Mutations in a minibinder against a blue copper domain protein

The target was a blue (type 1) copper domain-containing protein from Pseudomonadota, possibly a single domain of a longer chain. Its site comprised loop residues D27, D28, V54, P77, G78, I113, A114, G115 and G120, strand residues M29 and R30, and helical residues K74, H116, Q118 and A119.

Target sequence: MVKEQKDWGIAGDAKAVRRTITLRMTDDMRFAPNHIEVREGDTVRLRAENRGKVLHEIVIGTKAELDAHAEMMKKHPGMEHDEPYMAHVAAGKTGDIVWHFNRAGSFDFACLIAGHYQAGMTGTITVLPRTK

Starting binder: DPKLKQQHREILAKLKEVLKKLIEKGGPGARILAKYAELVIANAEAILENFDKISKENLQNALAFLQEQYQNFVDFLNQ

Structure prediction before any mutation:
């Protein structure tokens, strides 16, 4: 797969992971934590644990990209996407995203499962600039 | 909010009713929508089950989404 540069970074190499952040997903439509902070240049394993009884997911993006993705899913309800910036996680299971945050800024993550996004299942990412 | 909770109960019942009609209709389009309706129902049940843990604003947004999905299923059945 060819790695595609996104506004929020690029697919990471598992060998370059220096930090793992665990995010718990629950059926009250929350991520815990719902805010994470990383530094520009970090390759991070985001480990999503589904502690609920329904399917959840994590998708990284900007708010605009996540909103657009949610609208597209309404129009194409059978469509599934496998991208390096997302993970679908069955009840009781764990999924990983390995991501290289090479762009400083403010970004988002969400569960785009039907109804979960609208119920507020979102979080934020701050990518701090490298001081040099 | 008891009114909002009752609205969530009502849309859940409507979604279950329209699922039955999608299954009865049959065909490839209806089968795709029936599978999606099952997912929407499961998610509506989870939201209702966790009603007291979700903010009023988020519950209003979820209700609007569920009502929109219901109308889309009805529109499919009427074409």
């Amino acid at each position: 797969m060819v790695k595609e540069q996104k506004d929020w970074g690029i697919a990471g190499d598992a060998k370059a992971v220096r930090r793992t952040i665990t995010l718990r997903m629950t059926d009250d439509m929350r991520f815990a934590p719902n805010h994470i902070e990383v530094r520009e240049g970090d390759t991070v394993r985001l480990r999503a644990e589904n502690r609920g009884k329904v399917l959840h997911e994590i998708v990284i993006g900007t708010k605009a990209e996540l909103d657009a993705h949610a609208e597209m899913m309404k129009k194409h309800p059978g469509m599934e996407h496998d991208e390096p910036y997302m993970a679908h996680v069955a009840a009781g299971k764990t999924g990983d995203i390995v991501w290289h945050f090479n762009r400083a800024g403010s970004f988002d993550f969400a569960c785009l499962i039907a109804g979960h996004y609208q119920a507020g299942m979102t979080g934020t990412i701050t990518v701090l600039p490298r001081t040099k | 909010d008891p009114k909002l909770k009752q609205q969530h109960r009502e849309i859940l019942a409507k979604l279950k009713e329209v699922l039955k009609k999608l299954i009865e209709k049959g065909g490839p389009g209806a089968r795709i929508l029936a599978k999606y309706a099952e997912l929407v129902i499961a998610n509506a049940e989870a939201i209702l089950e966790n009603f007291d843990k979700i903010s009023k604003e988020n519950l209003q947004n979820a209700l609007a989404f569920l009502q929109e999905q219901y109308q889309n299923f009805v529109d499919f059945l009427n074409q």

The 79-residue binder faced this site with helices 2 and 3 and the loop between them. Each variant was made from the running best and compared with it. All structures and outcomes were predicted by computation, and none was measured.

1. Scoring A62P+F65W suggested far poorer binding. In helix 3, binder A62 had rested on target A119, and binder F65 on target K74, A114, G115 and Q118. The variant could not be placed reliably. Proline may have distorted the helix, or tryptophan may have been too large.

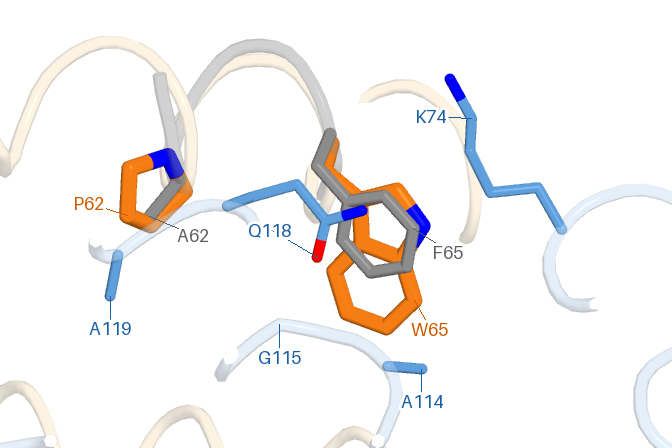
A62P+F65W near target K74, A114, G115, Q118 and A119, with old side chains in gray, new ones in orange and target residues in blue. Only one of the repeated predictions is pictured each time, with dashes for its possible hydrogen bonds; the text follows the consensus of the predictions, so the two can differ.

2. Predicted binding by the L39E variant surpassed that of the running best. In helix 2, the leucine had only grazed target I113, and the glutamate grazed both I113 and A114. Such light contacts did not explain the gain. L39E was carried forward.

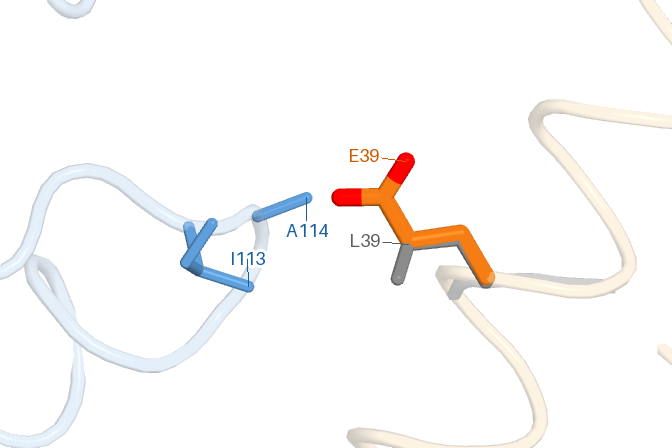
L39E beside target I113 and A114.

3. Carrying E39F+E68D, the binder was predicted to be weaker than the running best. Binder F39 lay against target L55 and I113, and binder I47 picked up target G115. In helix 3, however, D68 lost the salt bridge that E68 had made with target K74, probably because aspartate is one carbon shorter. Either mutation could have caused the decline.

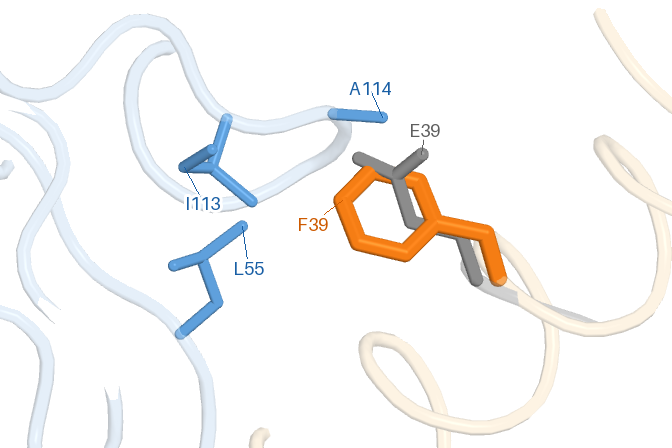
E39F with target L55, I113 and A114.

4. Variant N58F+N61A was predicted to be strongly affinity-lowering. In helix 3, binder N58 had hydrogen-bonded to the backbone of target A119, while binder N61 had only brushed target Q118. No dependable complex emerged. Phenylalanine cannot make that hydrogen bond, which made N58F the likelier cause, though it was not tested alone.

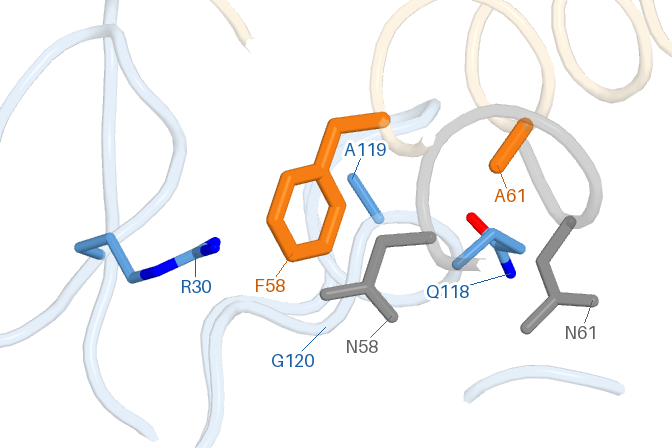
N58F+N61A near target R30, Q118, A119 and G120.

5. Scoring E39D+F65Y suggested much poorer binding. The shorter binder D39 had no lasting contact with the target. Binder Y65 kept all four partners of the phenylalanine, and binder N61 settled against target Q118. These small shifts did not account for so large a drop, although burying the tyrosine hydroxyl may have been costly.

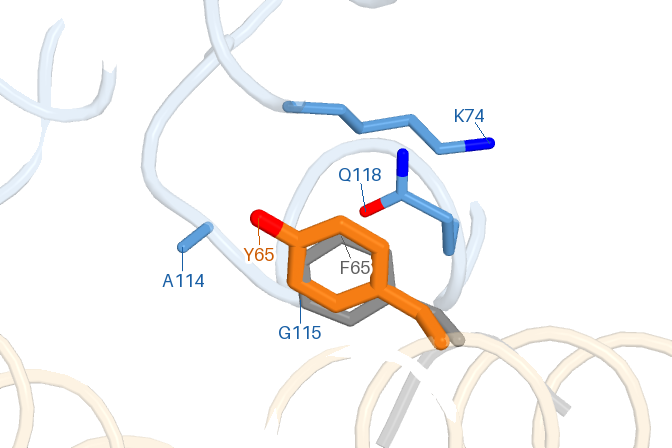
F65Y among target K74, A114, G115 and Q118.

6. Modelled binding by the K53A+I54T variant trailed far behind the running best. Binder K53, at the end of helix 2, and I54, in the following loop, had both leaned on target D28. A53 kept the backbone hydrogen bond to target R30 but lost D28, and T54 only skimmed target D28 and A119. The smaller side chains apparently left D28 poorly covered.

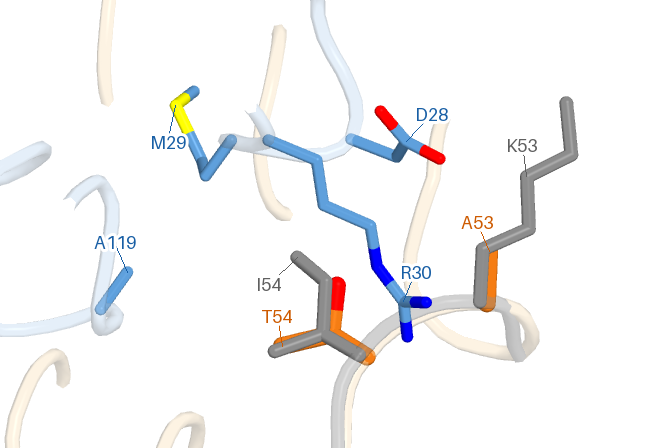
K53A+I54T beside target D28, M29, R30 and A119.

7. Carrying Q69M, the binder was expected to bind about as well as the running best. In helix 3, methionine turned a glancing contact with target K74 into a close one, and binder E68 also packed there. A lysine's hydrocarbon stem can accept such a neighbor, but the added contact brought no evident benefit, and Q69 stayed.

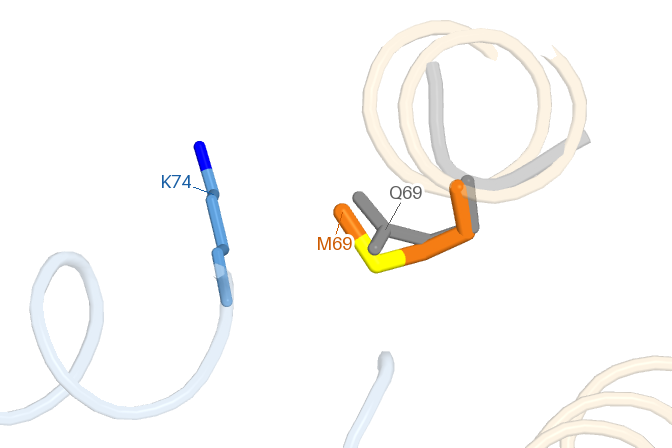
Q69M next to target K74.

8. Variant A42T+N43G was predicted to be affinity-enhancing. In helix 2, binder T42 packed against target V54, which A42 had barely reached, while binder A46 lost that contact. G43 gave up the asparagine's hydrogen bonds to target H116 and the A114 backbone. Binder E39 now lay against target I113 and A114 and bonded to the A114 backbone instead. Removing the asparagine may have let the helix seat more comfortably. Both mutations were carried forward.

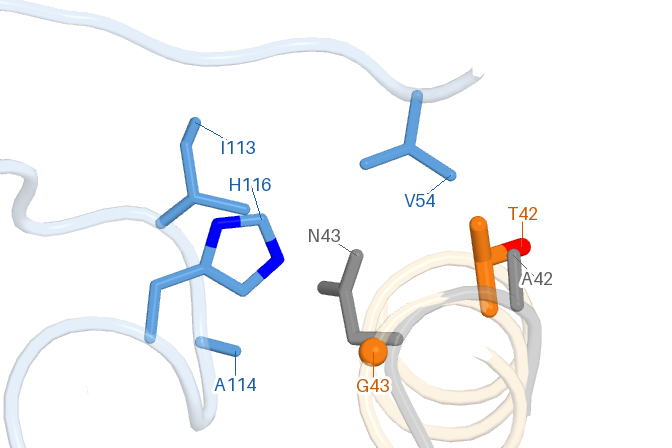
A42T+N43G with target V54, I113, A114 and H116.

9. Scoring E24A suggested essentially unchanged binding. This helix 1 position made no persistent target contact as either glutamate or alanine, consistent with its charge mattering little to the interface. E24 was kept.

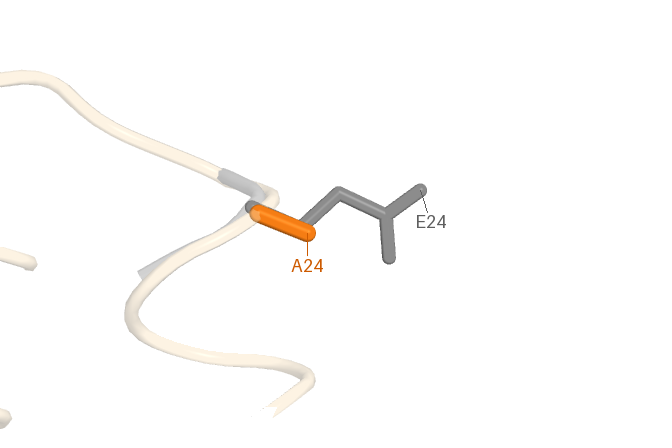
E24A, with no target residue close enough to be drawn.

10. Predicted binding by the A62Q+F65M variant fell well short of the running best. Binder Q62 contacted target G115 in place of A119, and M65 kept target A114 and Q118 but lost K74 and G115. Binder N61 gained target Q118, while E39 lost its hydrogen bond and packing at target A114. A longer residue at 62 and the loss of the flat ring at 65 may each have disturbed the fit.

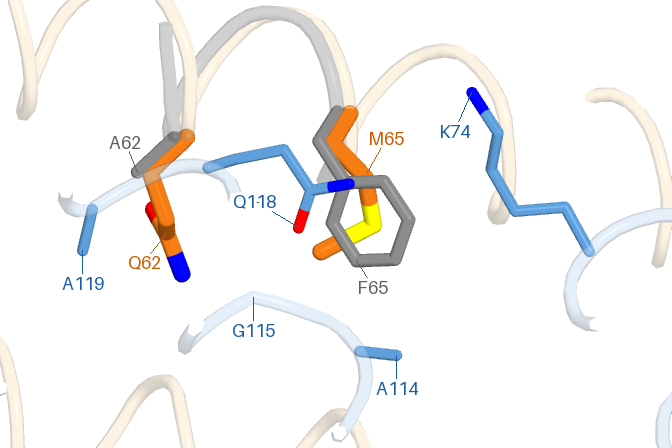
A62Q+F65M among target K74, A114, G115, Q118 and A119.

11. Carrying K53Q, the binder was predicted to be little different from the running best, and K53 stayed. Glutamine preserved both the packing on target D28 and the backbone hydrogen bond to target R30. A positive charge therefore seemed unnecessary here, even beside an aspartate.

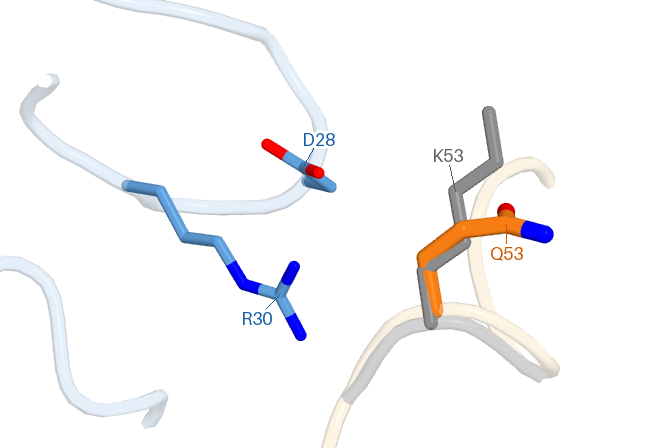
K53Q beside target D28 and R30.

12. Variant G43Q+F65N was modelled as sharply affinity-lowering. Binder Q43 reached target V54, I113 and H116, hydrogen-bonding to the last, and binder A46, I47 and N61 also gained contacts. But the small, polar N65 retained only target Q118. Binder Y36 lost target A114, and E39 lost target I113 and its bond to A114. Removal of the ring was a plausible cause, though G43Q could have contributed.

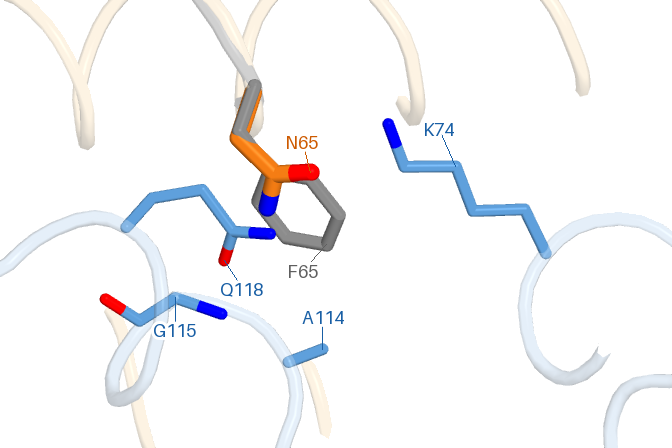
F65N with target K74, A114, G115 and Q118.

13. Scoring G29A+G43F suggested about the same binding, and neither mutation was kept. Binder position 29, in helix 2, stayed clear of the target. F43 covered target M29, G115, H116 and A119, while binder I47 lost target M29 and A119 and binder E39 lost its hydrogen bond. Position 43 evidently had room for a ring, which seemed to trade one set of contacts for another.

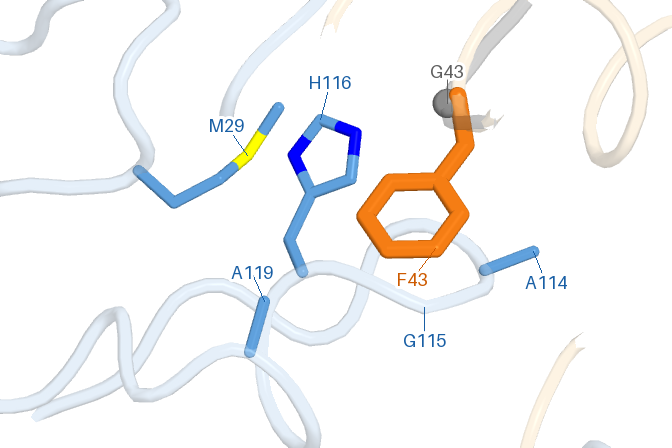
G43F against target M29, A114, G115, H116 and A119.

14. Computed binding by the N50D+A62R variant lay far below that of the running best, with no trustworthy pose. In helix 2, binder N50 had contacted target D27 and D28 and hydrogen-bonded to the D27 backbone. Aspartate there would put a negative charge beside two others, while arginine would probably crowd the spot where binder A62 met target A119. The two effects could not be separated.

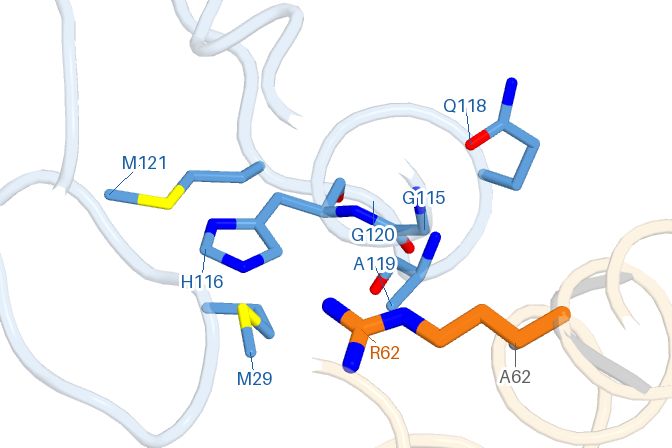
A62R, laid onto the earlier design's pose, near target M29, G115, H116, Q118, A119, G120 and M121.

15. Carrying T42A, the binder was expected to match the running best, and T42 stayed. Alanine loosened the contact with target V54, but binder A46 took up target V54 and D27. Binder N61 gained target Q118, and Q69 lost target K74. Because this reversion cost nothing evident, N43G was probably the main source of the gain in variant 8.

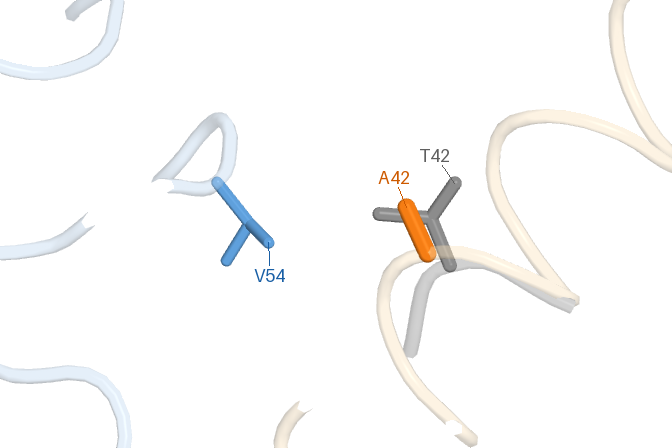
T42A next to target V54.

16. Variant H8F+V40I was predicted to be affinity-preserving and was not retained. Binder position 8, in helix 1, remained away from the target. In helix 2, the longer I40 packed against target A114, which valine had only brushed, and binder I32 reached target P77. Binder E39 lost its packing and hydrogen bond at A114, so the changes may have cancelled out.

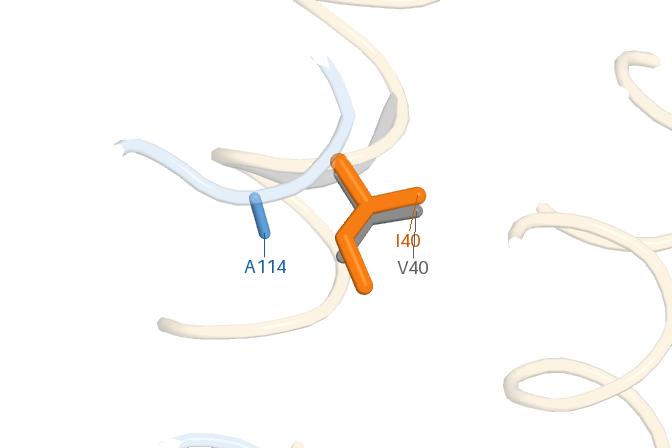
V40I beside target A114.

17. Scoring Y36W suggested little change in binding, and Y36 stayed. In helix 2, tryptophan kept the tyrosine's contacts with target P77 and A114 and added M73, while binder I32 also met P77. This nonpolar patch appeared to suit either aromatic ring.

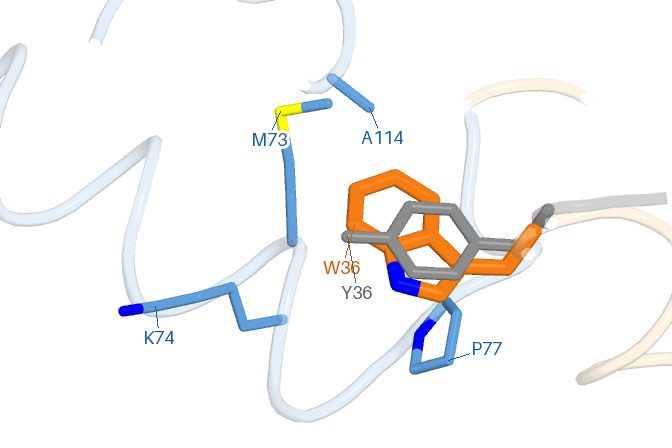
Y36W with target M73, K74, P77 and A114.

The overall best was variant 8, which carried L39E+A42T+N43G. It had a confidently modelled interface and was predicted to bind far better than the starting design.

Final binder: DPKLKQQHREILAKLKEVLKKLIEKGGPGARILAKYAEEVITGAEAILENFDKISKENLQNALAFLQEQYQNFVDFLNQ

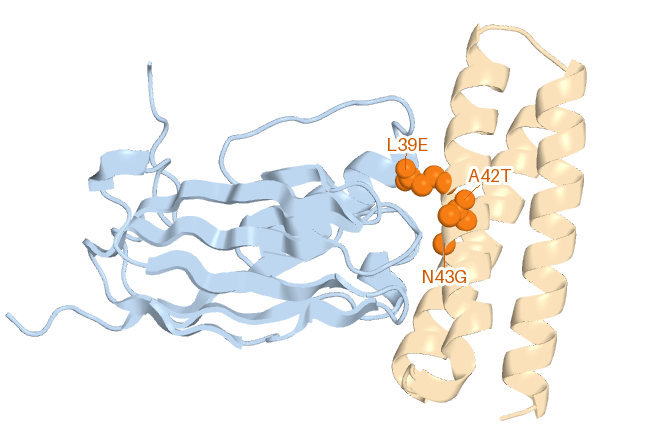
The whole final complex, with the target in pale blue, the binder in pale orange and the side chains that differ from the start as orange spheres.

Along helix 2, the predictions favored an aromatic residue at binder 36 over target P77 and A114, and glutamate at 39 beside target I113 and A114. Glycine was preferred to asparagine at 43, although phenylalanine was also tolerated, and either threonine or alanine served at 42. Binder L33 on target P77 and I47 on target M29 and A119 added nonpolar contacts that were never tested by mutation.

Around target D27, D28 and R30, the predictions favored keeping binder N50 for its hydrogen bond, a long side chain at 53 that need not be charged, and the hydrophobic I54. In helix 3, they favored N58 and a small A62 against target A119, phenylalanine at 65 over target K74, A114, G115 and Q118, and E68 within salt-bridge reach of K74.

The changes to avoid were replacing binder A62 or F65, losing the N58 amide, adding an acid at 50, shortening the glutamates at 39 or 68, and trimming 53 and 54 together. All of these came from paired mutations, so individual blame remained uncertain. Extra packing from binder positions 36, 40 and 69 gave no predicted advantage.